# A nanobody against a PilZ domain protein from Croceicoccus

The starting design was a 120-residue nanobody set against a largely β-stranded surface of its target, a PilZ domain-containing protein from Croceicoccus. Every structure here was computed, and every change in binding is a prediction rather than a measurement.

Target sequence: MHALLQRKRPSAQARPRRYATAVGLTIPANLRPSGGRGFSTVVHDFSIGGFSGTAAEPLREGTLCWLYVPGIEPLACEVIWWRDNAVGCAFHDLLDFGTYETIVAGCRIPARL

Starting nanobody: QVQLQESGGGLVQAGGSLRLSCAASGSVTRNDLMGWYRQAPGKQRELLASIIGDDFTDYADSVKDRFTISRDNAKNTVYLQINSLKPEDTAVYYCNSVKFRGFRGPDSYWGQGTQVTVSS

This is the structural model for those sequences.
């Protein structure tokens, strides 16, 4: 019963591996650290394994967070790094293709020349 | 590599205004996170405003009604308009650029700073 209501955690290390990245993406979202208040973030370098984005307040490596993208269920993640108003996070579970495609297709910013 | 050059600081009377400029060179694009910070003597450096893309801006509460960040992509320059200046705004103002590199962490670059001094 409880297993049906929880996201399955990865069996491997939580640190991200290199995945295909949707470069040039700008996604308004909300990031909520465990036990803390959520804050607005602008997500960049989005992949099925994780993302980077804006974060004005420092976050410790290993902090559990939830990423809230409008229209998508909350995405569990973990802080990999924070530096100078920016944060990088890894998702606990790789995103399924449908979720990833929905986010990327709805939020791409065209390249300018 | 990224090089940042601030300008536009100086001495100004309380209530006055200045426009700070950050001329960026190298590989800076609108996808990089640009920020303005300041550091007063004896205090820690504080984030004032940031911009990514054309119009995703954020401000510290202490300045959100007086300061405005903007950019001119044709000149590769980021501005900070600082209005209604007070003596407590006296500080060195720094431009920062963060280039995202996915999970490898960011590259972060700083300018040398420009002094703003507000007299009463």
């Amino acid at each position: 019963m409880h297993a049906l209501l929880q996201r399955k955690r990865p069996s491997a290390q939580a640190r991200p591996r290199r995945y295909a990245t949707a470069v040039g993406l700008t996604i308004p979202a909300n990031l909520r650290p465990s036990g803390g208040r959520g804050f607005s973030t602008v997500v960049h370098d989005f992949s099925i394994g994780g993302f980077s984005g804006t974060a004005a307040e420092p976050l410790r490596e290993g902090t559990l967070c939830w990423l809230y993208v409008p229209g998508i269920e909350p995405l569990a993640c973990e802080v990999i790094w924070w530096r100078d108003n920016a944060v990088g996070c890894a998702f606990h579970d790789l995103l399924d293709f449908g979720t990833y495609e929905t986010i990327v297709a709805g939020c791409r910013i065209p390249a300018r020349l | 590599q990224v090089q940042l050059q601030e300008s536009g600081g100086g001495l100004v009377q309380a209530g006055g205004s200045l426009r700070l400029s950050c001329a960026a060179s190298g590989s800076v694009t609108r996808n990089d996170l640009m920020g303005w910070y300041r550091q007063a003597p004896g205090k820690q450096r504080e984030l004032l405003a940031s911009i990514i893309g054309d119009d995703f801006t954020d401000y510290a509460d202490s300045v959100k009604d007086r300061f405005t960040i903007s950019r001119d992509n044709a000149k590769n320059t980021v501005y900070l308009q600082i209005n209604s200046l007070k003596p407590e705004d006296t500080a060195v103002y720094y431009c920062n650029s963060v280039k995202f590199r996915g999970f490898r962490g960011p590259d972060s670059y700083w300018g040398q700073g420009t002094q703003v001094t507000v007299s009463s």

Numbering runs sequentially along each chain, not by an antibody scheme. The nanobody's CDR3 loop supplied Phe100, Gly102, Phe103, Pro106 and Ser108 to a surface that included target His44, Asp45, Gly50, Trp81 and Arg83. From CDR2, Ile52 and Phe56 met at target Val42, while CDR1 Leu33 and framework Leu47 flanked target Asn85. Framework Trp110 rested on target Asp84.

All replacements were in the nanobody, and each variant was compared with its parent, the best design up to that point.

## Ser108Glu

Ser108, in CDR3, lay against target Arg83 and hydrogen-bonded to Asp84. With Ser108Glu introduced, the predicted verdict for binding was severe impairment. No reliable pose emerged. A longer, negatively charged side chain may have been repelled by that aspartate, despite the neighboring arginine.

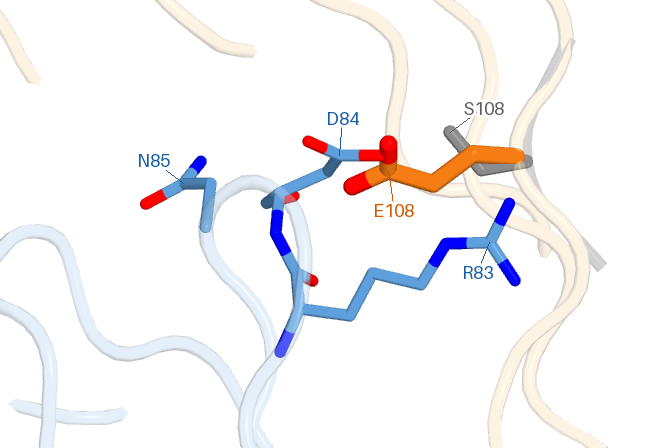
Ser108Glu near target Arg83, Asp84 and Asn85, with the old side chain gray, the new one orange and target residues blue. The close-ups each come from a single predicted structure, whose polar contacts are dashed; the text counts only contacts that most of the models share.

## Arg101Pro

Arg101, also in CDR3, only grazed target Asp45. For the Arg101Pro variant, binding probably deteriorated sharply, and its placement was uncertain. So slight a contact hardly explains this; proline may have distorted the backbone between two interface residues.

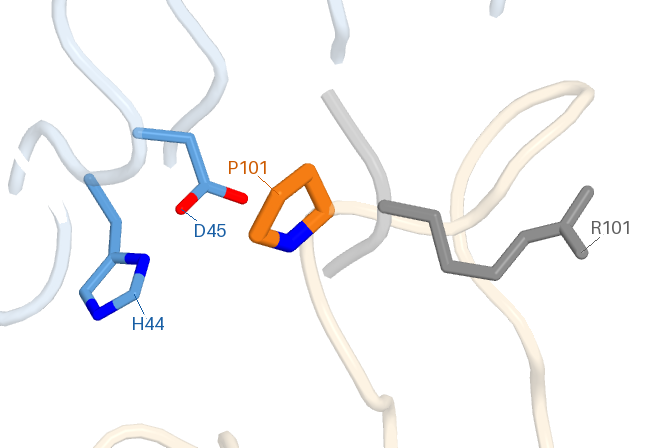
Arg101Pro beside target His44 and Asp45.

## Leu33Thr + Ile52Leu

Leu33 covered target Thr54 and Asn85, and Ile52 covered target Val42 and His44. For this variant, the predicted affinity declined steeply, with no dependable pose. Threonine offers less nonpolar surface and leucine branches differently from isoleucine, so either could have loosened the fit.

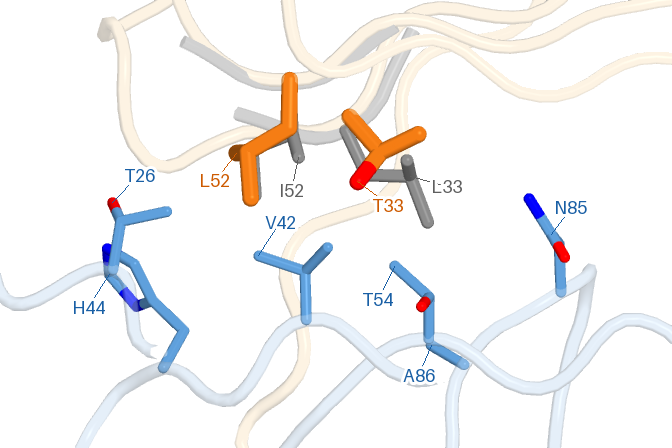
Leu33Thr + Ile52Leu with target Val42, His44, Thr54 and Asn85.

## Leu33Ser + Phe103Leu

Leu33 again started against target Thr54 and Asn85, while Phe103 touched target Pro16, Gly49 and Gly50. Once both replacements were made, modelled recognition of the target deteriorated greatly. The complex could not be placed with confidence. Two hydrophobic side chains had shrunk together, leaving their separate costs unknown.

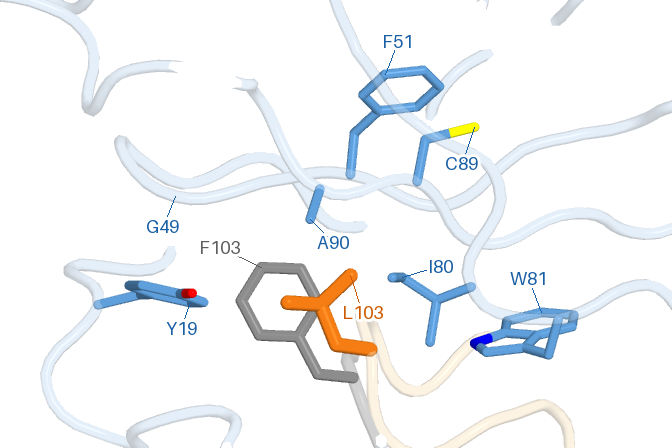
Phe103Leu among target Tyr19, Gly49, Phe51 and Ile80.

## Phe100Gln

Phe100 lay at the center of the site, against target His44, Ser52, Gly53, Trp81 and Ala86. The takeaway for Phe100Gln was far poorer predicted binding, without a credible pose. A flexible, polar amide was probably a poor substitute for a flat ring over the exposed strand at glycine.

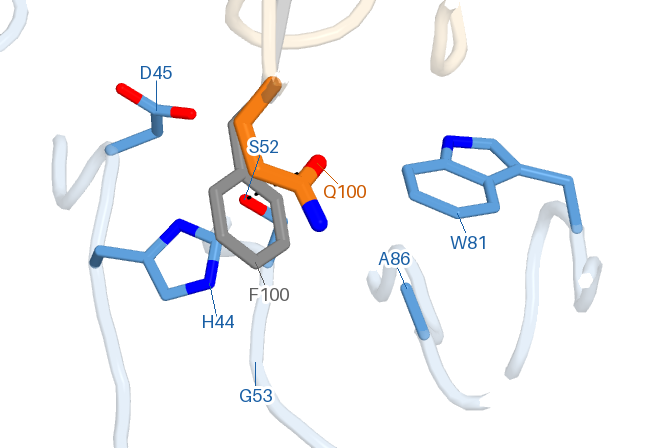
Phe100Gln facing target His44, Ser52, Gly53 and Trp81.

## Phe100Pro

The same ring, spanning target His44 and Trp81, was next exchanged for proline. This variant was expected to bind much more weakly than the parent, and no pose was convincing. Proline is nonpolar but short and restrictive, so it probably could not fill the same space.

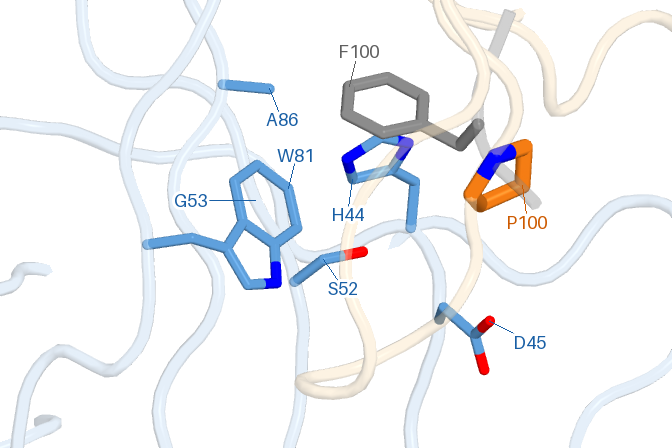
Phe100Pro facing target His44, Gly53, Trp81 and Ala86.

## Phe103Tyr

Phe103 rested on target Pro16, Gly49 and Gly50, and tyrosine added just a hydroxyl. With Phe103Tyr introduced, the computed verdict was impairment, though milder than in the preceding variants. The pose was again uncertain. The site may have lacked room or a partner for the hydroxyl.

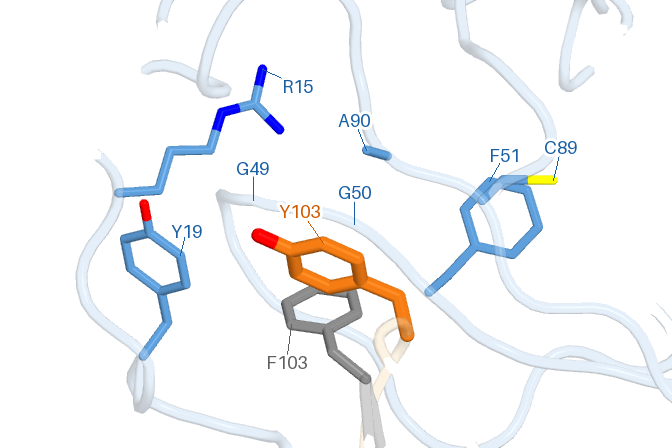
Phe103Tyr near target Tyr19, Gly49, Gly50 and Phe51.

## Asn31Leu + Arg101Gln + Arg104Glu

Asn31, in CDR1, brushed target Gly24 and His44. In CDR3, Arg101 skimmed target Asp45 and Arg104 had no consistent partner. For this variant, binding probably improved, and it became the parent.

Leu31 settled against target Gly24 and made a backbone hydrogen bond to His44, while Gln101 and Glu104 remained as detached as their predecessors. The new contacts suggest a role for leucine, but no replacement was tested alone.

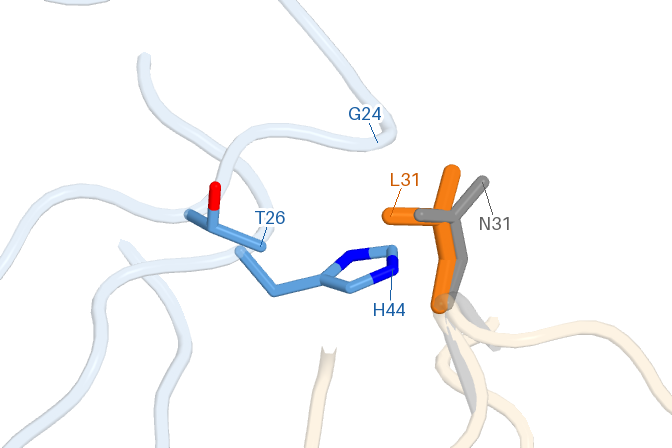
Asn31Leu beside target Gly24, Thr26 and His44.

## Gly53Ser + Phe56Leu + Ser108Glu

In CDR2, the nanobody's Gly53 lightly touched target Thr26, and Phe56 covered target Thr26, Pro28 and Val42. Ser108 packed against and hydrogen-bonded to target Asp84. The computed affinity of this variant declined heavily, leaving no trustworthy pose. Ser108Glu had already been costly alone, so little could be inferred about the CDR2 replacements.

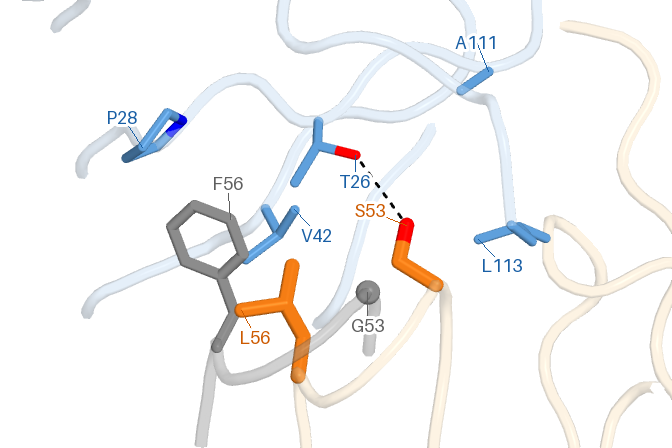
Gly53Ser + Phe56Leu near target Thr26, Pro28 and Val42.

## Gly105Ser

Gly105, in CDR3, made only glancing contact with target Trp81. When Gly105Ser was made, predicted recognition improved, and the replacement was carried forward.

Ser105 now packed against that tryptophan. Phe100 also gained contact with it, Ile52 with target His44, and Gly102 formed a backbone hydrogen bond to target Ser52, although Val98 left target Asp84. Serine, being less flexible than glycine, may have steadied the loop.

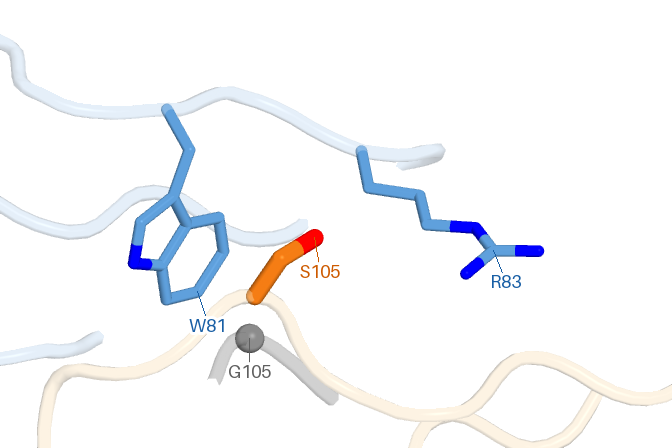
Gly105Ser beside target Trp81 and Arg83.

## Phe103Arg + Pro106Ala

Phe103 now lay against target Ser47, Gly50 and Phe51, with a backbone hydrogen bond to Trp81. Pro106 rested on target Trp81 and Arg83, bonding to the latter through the backbone. The takeaway was a large predicted loss of binding, with no secure pose. Placing a charge in the ring's site was a plausible cause, though this pair could not establish it.

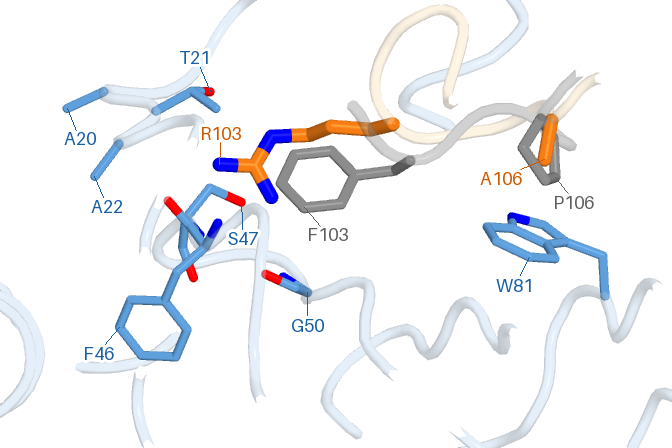
Phe103Arg + Pro106Ala with target Phe46, Ser47, Gly50 and Trp81.

## Leu31Val + Ile52Leu + Val98Asn

Leu31 contacted target Gly24 and His44, Ile52 covered target Val42 and His44, and Val98 sat loosely by target Asp84, Asn85 and Ala86. This variant was expected to bind far more weakly than the parent.

Val31 kept the backbone bond to target His44 but no longer packed on Gly24. Leu52 retained both partners, and Asn98 hydrogen-bonded to target Asn85. Elsewhere, Phe100 lost target Trp81 and Trp110 lost target Asp84. The added hydrogen bond apparently did not offset the lost packing.

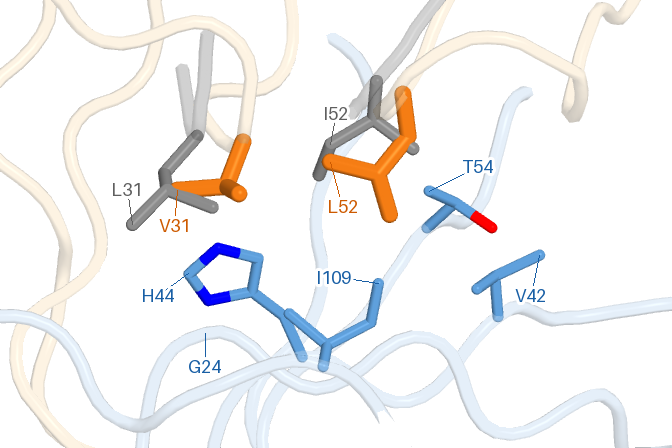
Leu31Val + Ile52Leu with target Gly24, Val42 and His44.

## Leu33Pro + Phe100Trp + Pro106Ile

Leu33 touched target Thr54, Asn85 and Ala86, Phe100 filled the space between target His44 and Trp81, and Pro106 lay on target Trp81 and Arg83. With all three replaced, the modelled verdict was severe impairment, and no pose was reliable. Proline could have disturbed the backbone, or either larger side chain could have crowded the interface.

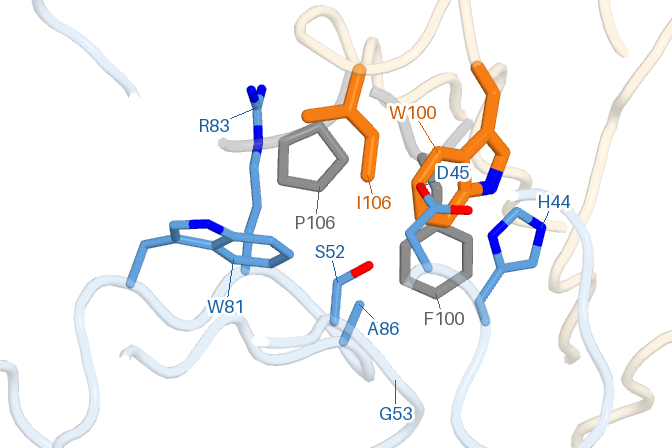
Phe100Trp + Pro106Ile near target His44, Trp81 and Arg83.

## Phe103Gly

Phe103 packed against target Ser47, Gly50 and Phe51 and made a backbone bond to Trp81. For the Phe103Gly variant, binding probably deteriorated greatly.

Gly103 made backbone bonds to target Asp45 and Trp81, but the nanobody shifted. The Ile52, Phe100 and Gly102 contacts gained with Ser105 all disappeared, suggesting that the ring helped position the wider interface.

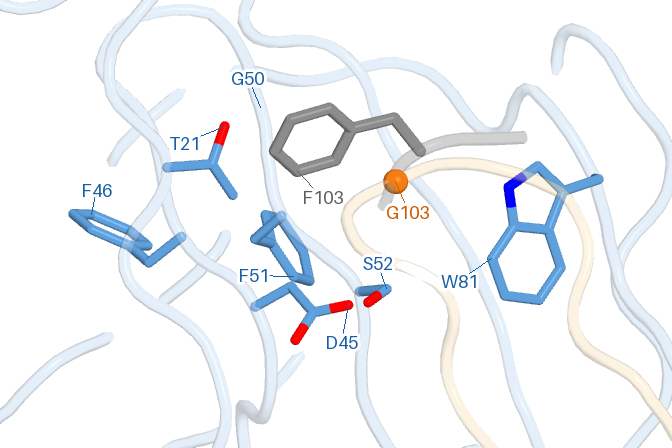
Phe103Gly with target Asp45, Gly50, Phe51 and Trp81.

## Glu104Arg + Pro106Ala

Glu104 scarcely reached target Trp81, while Pro106 packed on target Trp81 and Arg83 and made a backbone bond to Arg83. For this variant, the predicted affinity improved, making it the new parent.

The restored Arg104 lay against target Ile80 and formed a backbone bond to Trp81. Ala106 kept the packing on Trp81 and the bond to Arg83. Gly102 lost its bond to target Ser52, and Ser105 its packing on Trp81. The loop may have settled better along the target's strand, though neither replacement could be credited alone. Alanine's acceptance here also pointed to Phe103Arg as the earlier liability.

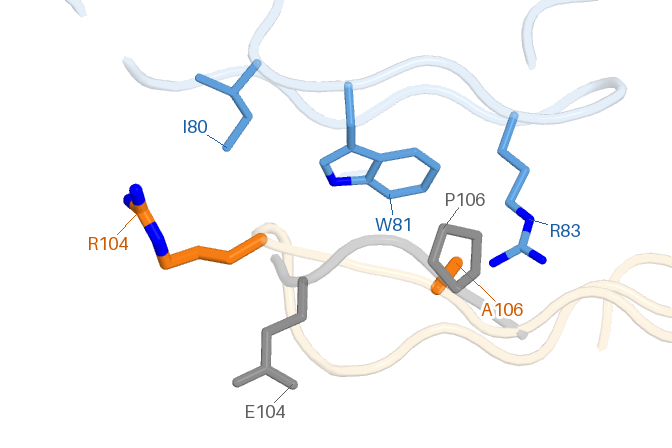
Glu104Arg + Pro106Ala along target Ile80, Trp81 and Arg83.

## Gly102Tyr

Gly102, in CDR3, made a backbone hydrogen bond to target Asp45. When Gly102Tyr was made, computed recognition deteriorated sharply. Tyr102 kept that bond and added one to the backbone of target Tyr19, but Arg104 lost target Ile80. The bulky side chain may have disturbed a loop shape suited to glycine.

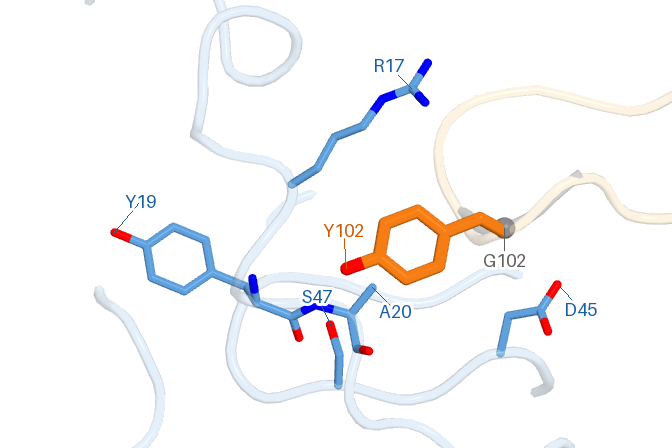
Gly102Tyr near target Arg17, Tyr19, Asp45 and Ser47.

## Phe100His + Gly102His + Phe103Leu

Phe100 occupied its central site and Gly102 bonded to target Asp45. Phe103 by now nestled among target Ser47, Gly49, Gly50, Phe51, Ile80 and Ala90. The takeaway for this variant was much weaker predicted binding.

His100 hydrogen-bonded to target Ser52 but gave up Gly53 and Ala86, and His102 bonded to target Asp45, Ser47 and Trp81. Leu103 packed only against target Tyr19 and Gly50. Leu31 lost its bond to target His44, and Arg104 left target Ile80. New polar contacts again seemed poor compensation for close packing.

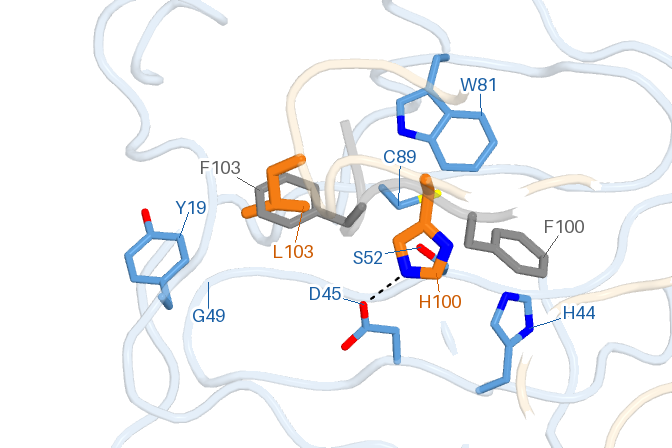
Phe100His + Phe103Leu with target Tyr19, His44, Ser52 and Trp81.

## Leu31Tyr + Val98Ile + Phe100Leu

Leu31 met target Gly24 and His44, Val98 hovered near target Arg83 through Ala86, and Phe100 bridged target His44 and Trp81. This variant was expected to bind far more weakly than the parent.

The nanobody adopted a different pose. Tyr31 made only faint contacts, Ile98 lay on target Thr54 and Ala56, and Leu100 touched target His44, Gly53 and Thr54 without reaching Trp81. Losing the central ring may have contributed, but the three effects were inseparable.

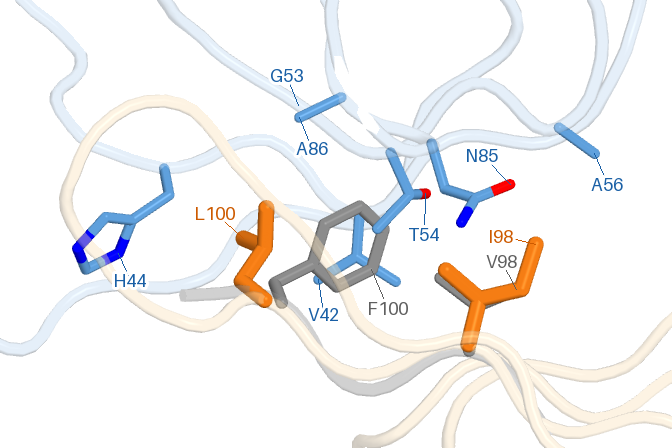
Val98Ile + Phe100Leu near target His44, Gly53, Thr54 and Ala56.

## Phe103Ser

Phe103 filled the site lined by target Ser47, Gly49, Gly50, Phe51, Ile80 and Ala90, with a backbone bond to Trp81. With Phe103Ser introduced, the predicted verdict was severe impairment, and no dependable pose remained. A small polar side chain presumably left this largely nonpolar site unfilled.

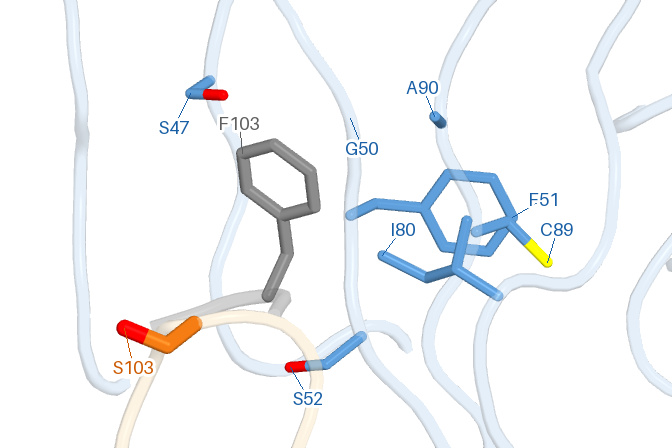
Phe103Ser among target Ser47, Gly50, Phe51, Ile80 and Ala90.

## The best design and what the target favors

The best design carried Asn31Leu + Arg101Gln + Gly105Ser + Pro106Ala, with Arg104 restored. It was predicted to bind far better than the start, through a confidently modelled interface.

Final nanobody: QVQLQESGGGLVQAGGSLRLSCAASGSVTRLDLMGWYRQAPGKQRELLASIIGDDFTDYADSVKDRFTISRDNAKNTVYLQINSLKPEDTAVYYCNSVKFQGFRSADSYWGQGTQVTVSS

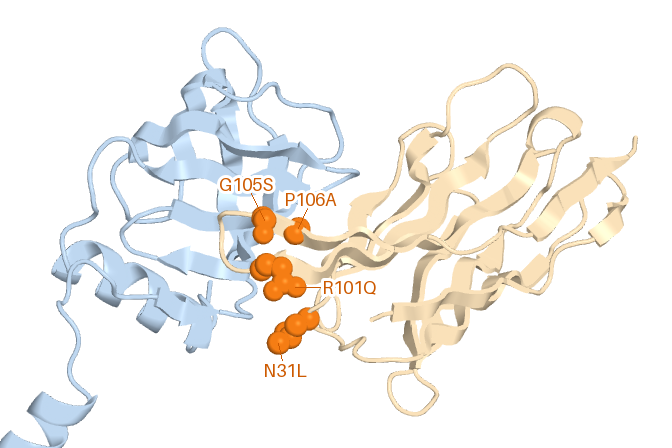
The final complex, with the target pale blue, the nanobody pale orange and side chains that differ from the start as orange spheres.

The predictions favored two phenylalanine anchors in CDR3: Phe100 between target His44 and Trp81, and Phe103 against target Gly50, Phe51 and Ile80. Every variant that altered either fared worse, even with tyrosine at 103.

Around these anchors, they favored a loop making backbone hydrogen bonds to target Asp45, Trp81 and Arg83, with glycine at nanobody position 102, serine at 105, and arginine at 104 paired with alanine at 106. Position 108 suited a small, neutral hydrogen-bonding residue beside target Asp84. Hydrophobic Leu31, Leu33, Ile52 and Phe56 supported the flank, although they were only changed in combinations.

The predictions argued against proline at 101, bulk at 102, a negative charge at 108, and trading close packing for additional hydrogen bonds.